# Changes to a minibinder for trans-aconitate 2-methyltransferase

The target was trans-aconitate 2-methyltransferase from Pseudomonadota.

Target sequence: MSHPAADDVIALYQDHAAAFEKLRGAHALIERAWLADFLGLMPAGAAPRVLDLGCGAGTPIARHLIEQGCHITGVDTSQPLLDIAQASFPEHRWIAADMRQFSCPDTFQGVIAWHSFFHLTPDDQRPMFARFRRLAAPGAALMFTSGPAQGHAIGQFEGRPLYHGSLDPAEYRQLLADNGFEVLRHVANDPNCGGATIWLARQAMAA

Starting binder: MSETVKVRRLGVSRDERGRKVVRGRLLVSIGRFPFDMESTFVTAADDDQLDEKLASRARFVVRTLESHAARYELRS

Computed backbone of the complex, before any changes:
């Protein structure tokens, strides 16, 4: 992006995202079954408020949730991606913030961190569970992806470091329990979801 | 987008709790974008299953890298 104006850069991201959404709209959403389980934990009728941590440009996760009637608050560090999300979904909220410091006076009926949470180090992941508790309304759904076992992967993409970290599954269970979440479903390396390791939990109704 | 995944086991050890720890190299190509990563993780798998566990870790990483590749397509 050596010389386009900021508006030109935003339009390029918007054009690319729209083309990507059109191609994905022609094929099955592999996350659909898990997203259906997540949605099923939230109250029917009203537009449930969902926090999408690491939302990117809002696709495919936030887009699907919006189509199912949710109101999305999306959080990401990338302003260019959030500009695309804002243009695509102007009736929803898109906030430039680091999930480790994000705070909000509202609580949410659903909190989701899809392919985003595992970019945090173990030491940064542990405090997030208390943050999930503060952001979750009573009875809220929490869904996040992790690695399948304690470990990490370190590399680079175009000169930028890539990091994936995971705690032991037993530690995730303890952190969830300590913060008032009941694990409803966990699958490691789910072959029906692209090999993702998924946690679906529910906040206590009234602790 | 086409992908290739190759893995190479670099070592096996045990942590302080006696759990098996695998270290490996993940060589992933997504379209024209090569990725070279090193991973270390705890596993209960038998030694003859470790290459499959590395491949499974690599497939998880591929999912994330596809999202990153889409973000950078606009820069080229």
């Amino acid at each position: 992006m050596s010389h386009p104006a900021a508006d030109d850069v935003i339009a390029l991201y918007q054009d690319h995202a729209a083309a990507f959404e059109k191609l994905r709209g022609a094929h099955a959403l592999i996350e659909r079954a898990w997203l259906a389980d997540f949605l099923g934990l939230m109250p029917a009728g009203a537009a449930p408020r969902v926090l999408d941590l690491g939302c990117g440009a809002g696709t495919p996760i936030a887009r699907h949730l919006i189509e199912q009637g949710c109101h999305i608050t999306g959080v990401d560090t990338s302003q260019p991606l959030l500009d695309i999300a804002q243009a695509s979904f102007p009736e929803h909220r898109w906030i430039a913030a680091d999930m480790r410091q994000f705070s909000c006076p509202d609580t949410f009926q659903g909190v989701i961190a899809w392919h985003s949470f595992f970019h945090l180090t173990p030491d940064d992941q542990r405090p997030m569970f208390a943050r999930f508790r503060r952001l979750a309304a009573p009875g809220a759904a929490l869904m996040f992806t992790s690695g399948p076992a304690q470990g990490h992967a370190i590399g680079q993409f175009e000169g930028r470091p890539l990091y994936h970290g995971s705690l032991d599954p037993a530690e995730y269970r303890q952190l969830l329990a300590d913060n008032g979440f009941e694990v409803l479903r966990h699958v490691a390396n789910d072959p029906n979801c692209g090999g993702a390791t998924i946690w679906l939990a529910r906040q206590a109704m009234a602790a | 987008m086409s992908e290739t995944v190759k893995v190479r086991r670099l070592g096996v050890s045990r942590d302080e709790r006696g759990r098996k720890v695998v270290r490996g190299r993940l060589l992933v190509s997504i379209g024209r974008f090569p990725f070279d990563m090193e991973s270390t993780f705890v596993t209960a798998a038998d030694d003859d299953q470790l290459d499959e566990k590395l491949a499974s870790r690599a497939r998880f990483v591929v999912r994330t890298l596809e999202s990153h590749a889409a973000r950078y397509e606009l820069r080229s």

Nothing was measured in a laboratory: every structure and outcome was a computational prediction.

## T40V

In the starting binder, the first reference, T40 on strand 3 lay against target H152 and shared a backbone hydrogen bond with it. T40V was predicted to make it bind far worse. No reliable pose emerged. Valine has threonine's shape but no hydroxyl, suggesting that polarity mattered here.

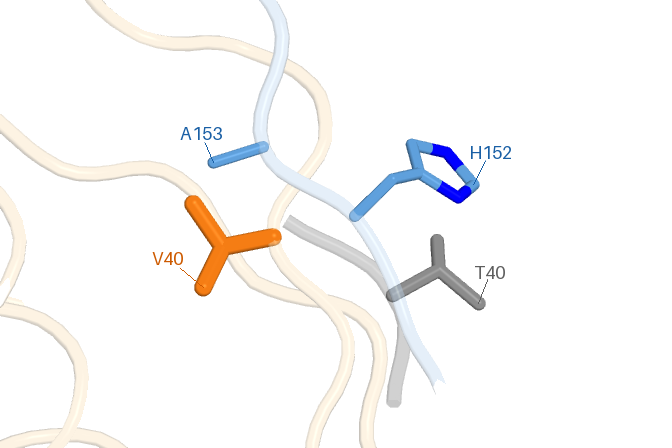
T40V overlaid on the reference pose, with the old side chain gray, the new one orange, and target H152 and A153 blue. In every panel, a dashed line is a polar contact in that particular model; the discussion ignores those that don't recur across predictions.

## S39N

Binder S39, on strand 3, touched target A153 and hydrogen-bonded to the backbone of H152. With asparagine, the design was modelled as a far looser binder than the reference. Its placement was uncertain; the longer amide may have crowded the paired strands.

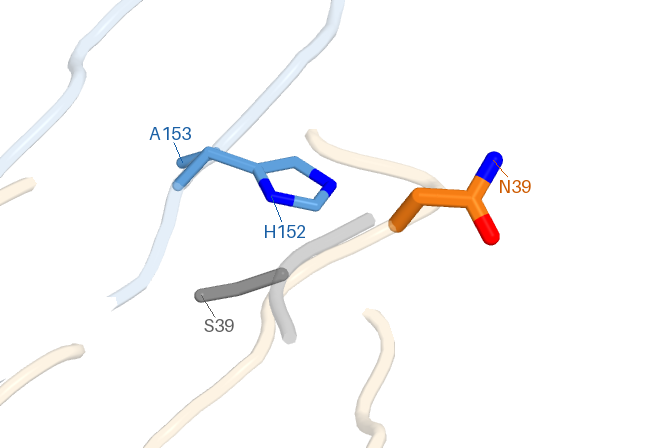
S39N overlaid on the reference pose, beside target H152 and A153.

## F33I+R75V

Binder F33 on strand 3 rested on target F157, while R75 on the helix had no lasting partner. The variant was predicted to bind less strongly than the reference. It found no dependable pose. Losing an aromatic contact was a plausible cause, but neither change was tested alone.

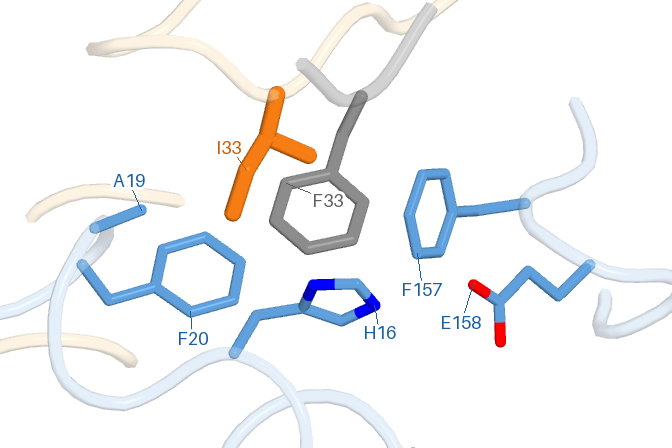
F33I near target F20, F157 and E158.

## T40I

Isoleucine replaced binder T40, the strand partner of target H152. This made for a far worse predicted binder. The pose was again unresolved, consistent with a nonpolar, branched side chain being unsuitable here.

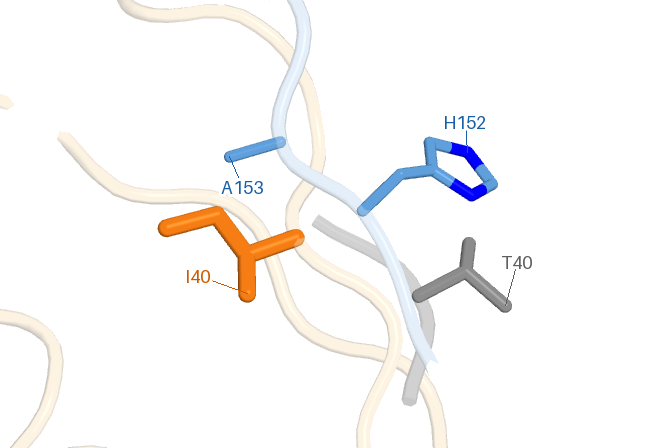
T40I overlaid on the reference pose, beside target H152 and A153.

## R57F

On the binder helix, R57 only grazed target G147, P148, A149, G151 and H152. R57F was predicted to improve binding, and the variant became the reference. In a shifted pose, the ring settled against target P148, G151 and H152, binder F60 also reached P148, and binder S56 gained a backbone hydrogen bond to target N189. A flat ring probably suited this proline and glycine surface better than a flexible, charged chain.

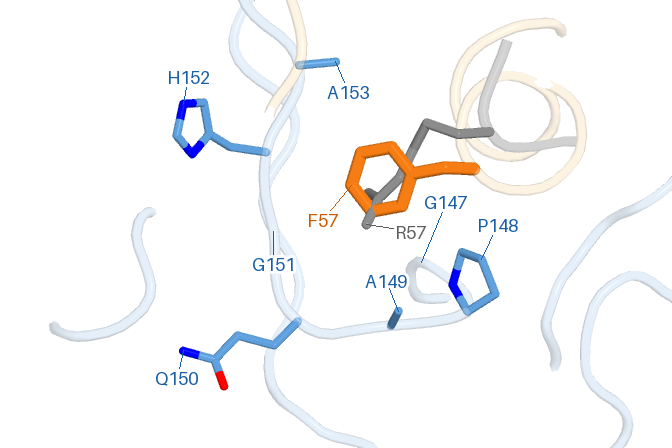
R57F beside target P148, G151 and H152.

## T40N+F57L

Binder T40 paired with target H152, and binder F57 covered target P148, G151 and H152. The double change gave a looser computed binder than the reference. Although the pose moved, N40 kept the pairing and added hydrogen bonds to H152, whereas L57 merely brushed P148. Lost ring packing may have outweighed the new bonds.

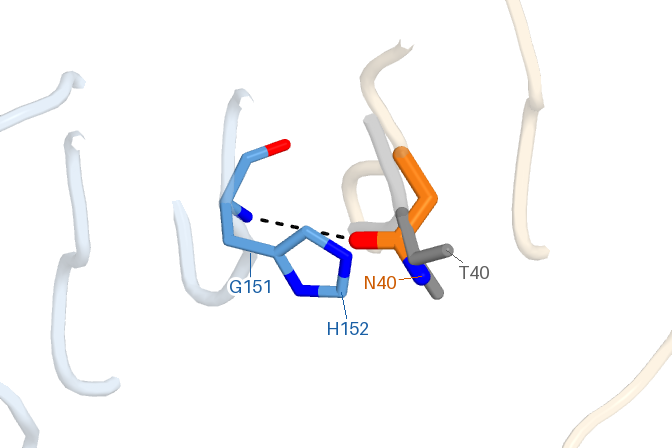
T40N beside target G151 and H152.

## M1L

Binder M1, in the terminal loop, lightly touched target F20 and L23. The leucine variant was expected to bind about as strongly as the reference and was not kept. L1 leaned on F20 in a shifted pose, but this exchange of hydrophobic residues apparently added little.

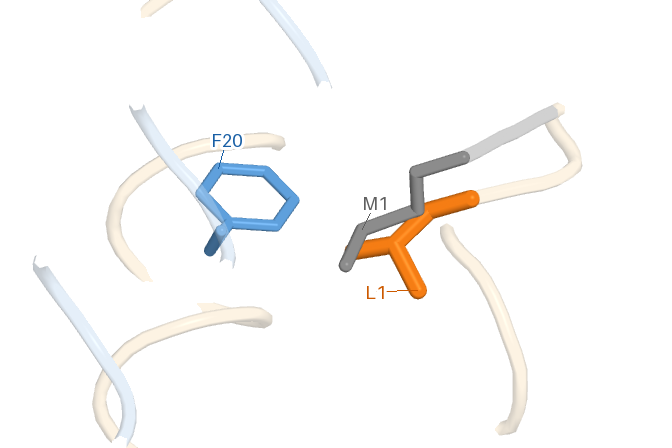
M1L beside target F20.

## V61H+R71F

On the binder helix, V61 contacted target H164, and R71 contacted target Y13. Together, the changes made for a worse predicted binder. H61 hydrogen-bonded to H164 and reached target A153, while F71 met target V9, Y13 and F20. These gains did not explain the result, though burying a polar histidine may have been costly.

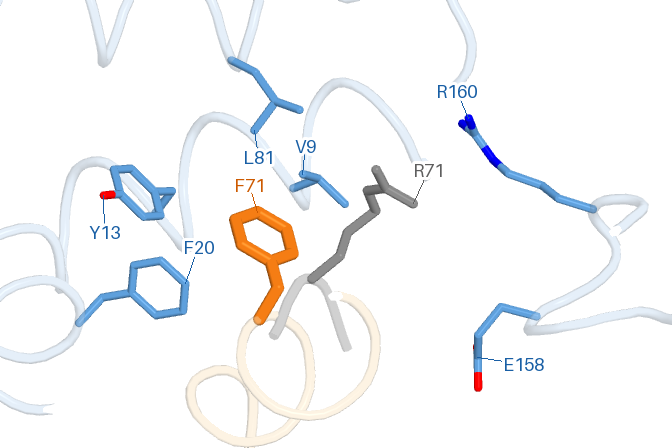
R71F near target V9, Y13 and F20.

## F35M+R75L

Binder F35 on strand 3 sat against target F157 and L162, and binder R75 now formed a salt bridge with target E158. The pair improved predicted binding and was carried forward. M35 retained both partners and added target Q156, L75 met target P80, and binder H68 gained a hydrogen bond to target H119. Nonpolar packing may have been worth more than the salt bridge, but neither change could be credited alone.

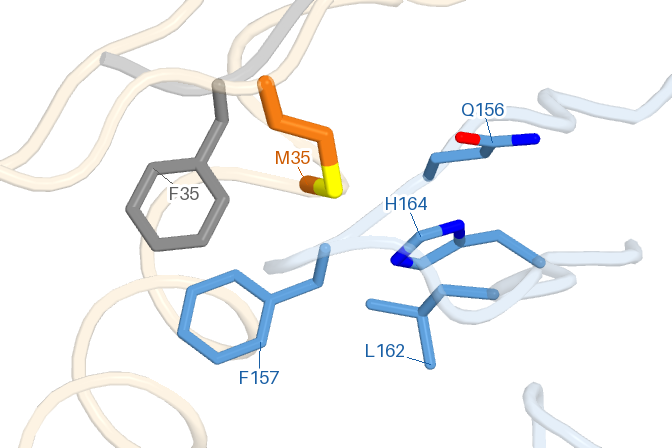
F35M beside target Q156, F157 and L162.

## F57M+F60L

Two rings on the binder helix were replaced: F57 lay on target P148, G151 and H152, and F60 on target F118, S146, G147, P148 and H164. The result was modelled as a far looser binder than the reference. M57 kept only P148, and L60 only F118. Hydrophobicity without a broad ring seemed insufficient.

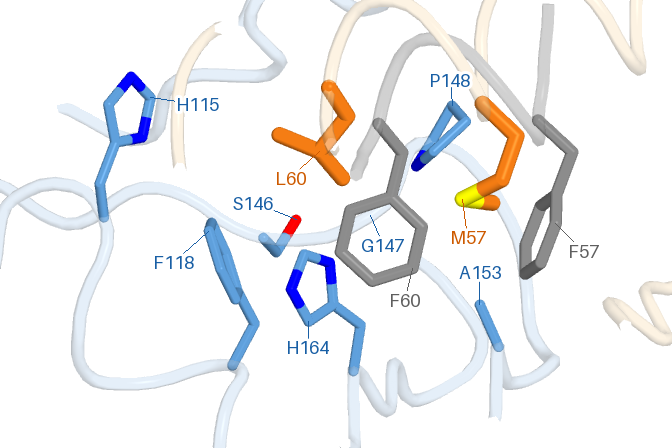
F57M and F60L near target F118, P148 and H164.

## F60I+R63G

Binder F60 filled the site between target F118 and P148, while R63, a helical turn away, touched target H115. This variant was predicted to bind far less strongly than the reference. I60 reached only target P148 and N189, G63 had no stable partner, and binder F57 lost part of its packing. The smaller side chains probably left the helix poorly supported.

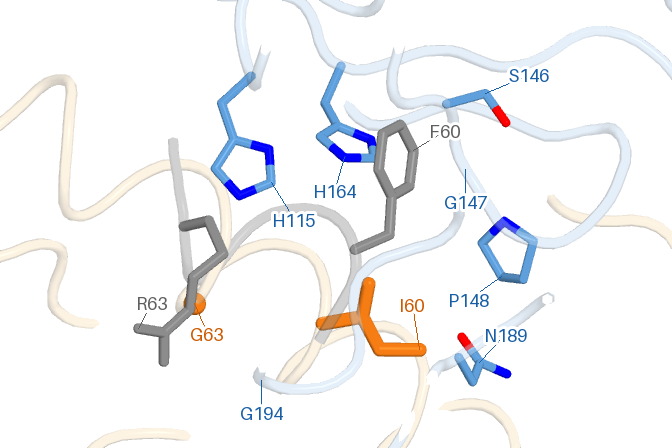
F60I and R63G near target H115, P148 and N189.

## V42L+F60D

Binder V42 on strand 3 paired with the backbone of target Q150, and binder F60 nestled beside target F118. Replacing both made for a far worse predicted binder. No trustworthy pose remained. Burying a charge in the ring's place was a likely penalty, although V42L may have contributed.

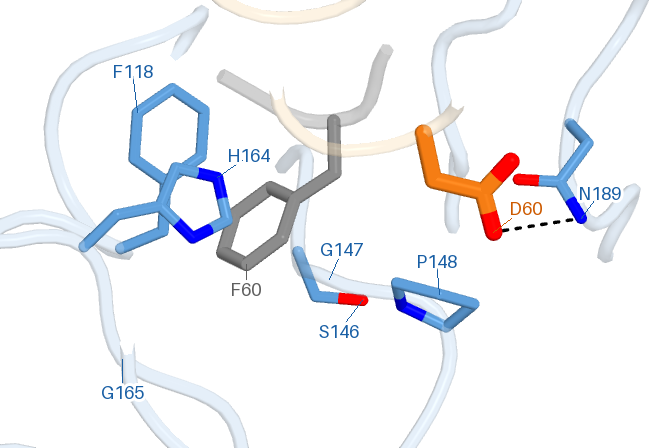
F60D near target F118, P148 and H164.

## T40V+L74A

Binder T40 now held target H152 through both backbone and side-chain hydrogen bonds, while L74 on the helix touched target A17 and I84. The changes were computed to weaken binding. A74 lost its partners, and V40 moved onto target A153. The strand slipped in register, so that binder F41 paired with target H152 and binder V42 released target Q150. Either disruption could have mattered.

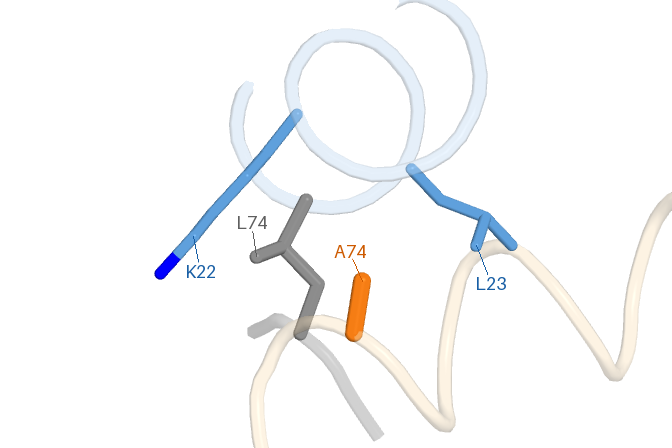
L74A near target K22 and L23, with the old binder overlaid on the new pose.

## F60Y+L75K

Binder F60 spanned target F118, S146, G147, P148 and H164, and binder L75 rested on target P80. The variant was a far looser predicted binder than the reference. Y60 kept the same neighbors, but K75 had no steady partner, the pose moved, and binder H68 lost its hydrogen bond to target H119. The added hydroxyl, the charge replacing leucine, or both may have fitted poorly.

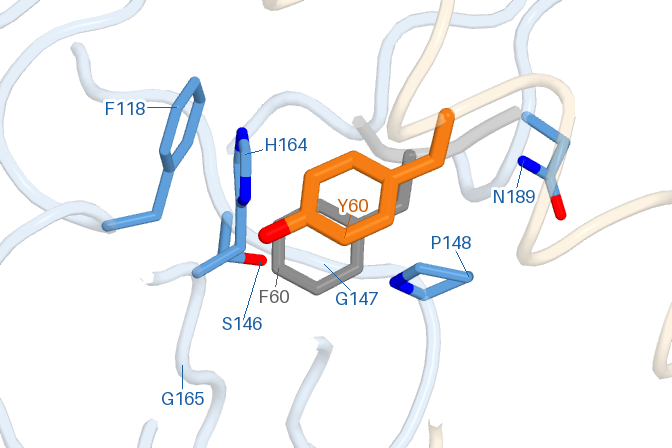
F60Y among target F118, S146, P148 and H164.

## V61L+L75Y

Binder V61 touched target H164, and binder L75 touched target P80. With both enlarged, the variant was expected to bind less strongly than the reference. L61 stayed on H164, but Y75 made no lasting contact. The extra bulk may have displaced the helix, since the pose shifted and binder S56 released target N189.

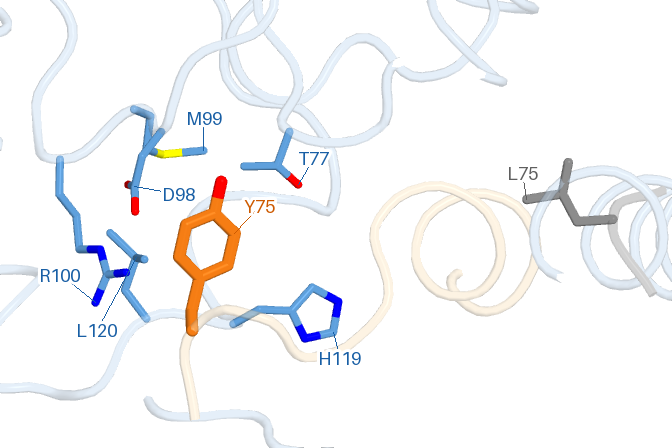
L75Y near target T77, M99 and H119, with the old binder overlaid on the new pose.

## T40V with F57, M35 and L75 present

Binder T40, hydrogen-bonded to target H152, was again changed alone. Valine made for a worse predicted binder. V40 only skimmed target H152 and A153, and binder F41 took over the pairing with H152. The slip therefore did not require L74A, suggesting that threonine helped set the strand's register.

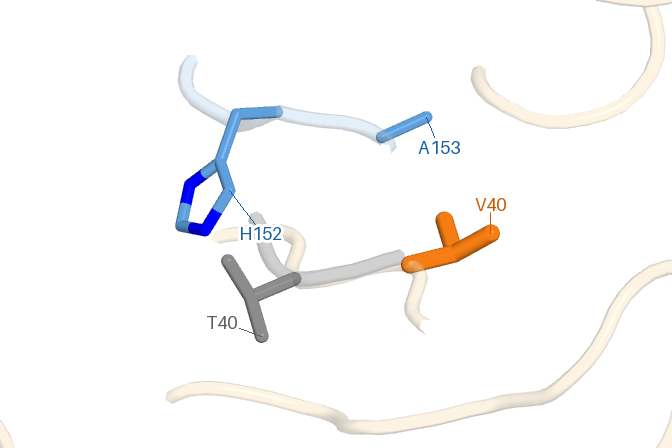
T40V beside target H152 and A153, with the old binder overlaid on the new pose.

## M35F+T64G

Binder M35 contacted target Q156, F157 and L162, while T64 on the helix pressed against target F118 and H164. The changes were predicted to make the design bind far better, and it became the reference. F35 lay on F157 and L162, and G64 made only glancing contact. As the pose shifted, binder M37 reached L162, and binder V61 gained packing on target A153 and a backbone hydrogen bond to H164.

Glycine may have let the helix settle closer, although its effect was not isolated. Binder T40 lost its side-chain contacts with target H152, so those alone could not explain the preference for threonine.

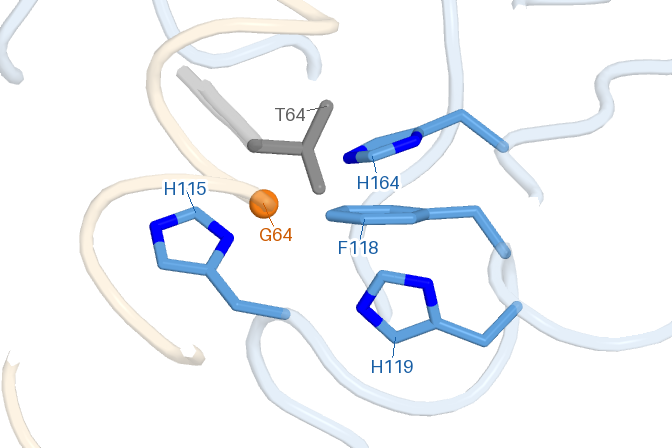
T64G near target F118, H119 and H164.

## V7L+F35K

Binder V7 on strand 1 had no regular target contact, whereas F35 covered target F157 and L162. The result was computed to be a far looser binder than the reference. L7 reached target I10, but K35 held neither former partner, and binder M37 lost L162. Lysine's charge probably suited this hydrophobic patch poorly, though V7L was not tested separately.

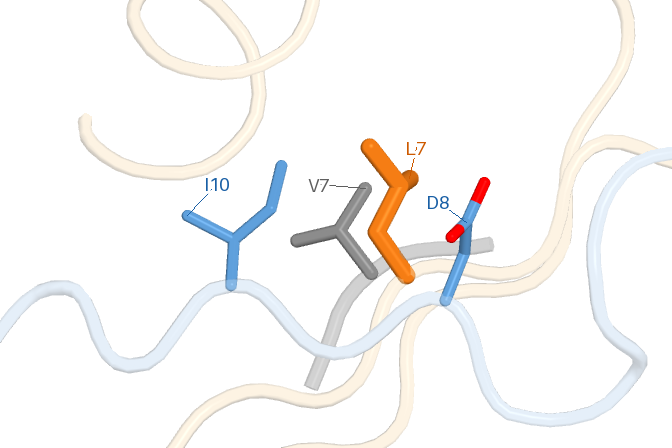
V7L near target D8 and I10, with the old binder overlaid on the new pose.

## What the predictions favored

The best design carried R57F+T64G+R75L and was predicted to bind far better than the start.

Final binder: MSETVKVRRLGVSRDERGRKVVRGRLLVSIGRFPFDMESTFVTAADDDQLDEKLASFARFVVRGLESHAARYELLS

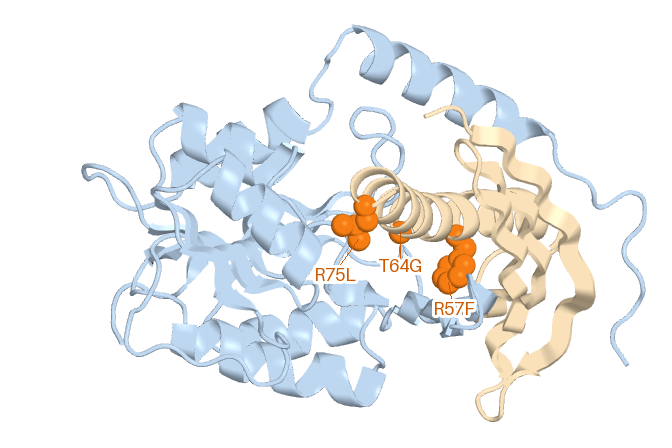
The final complex, with the target pale blue, the binder pale orange, and side chains differing from the start as orange spheres.

The predictions favored a binder strand whose E38, T40 and V42 backbones paired with target I154, H152 and Q150. Small S39 and polar T40 suited this strand, while hydrophobic F33, F35 and M37 covered the patch around target F157 and L162.

On the binder helix, they favored phenylalanines at 57 and 60 against the target's P148 loop, and compact V61 beside target H164. Glycine at 64 and leucine at 75, the latter against target P80 and L81, each arrived as half of a favorable pair.

The clearest things to avoid in the binder were valine or isoleucine at 40 and asparagine at 39. Paired changes also argued, less directly, against replacing F60, removing the ring at 33 or 57, enlarging V61, or placing lysine at 35 or 75.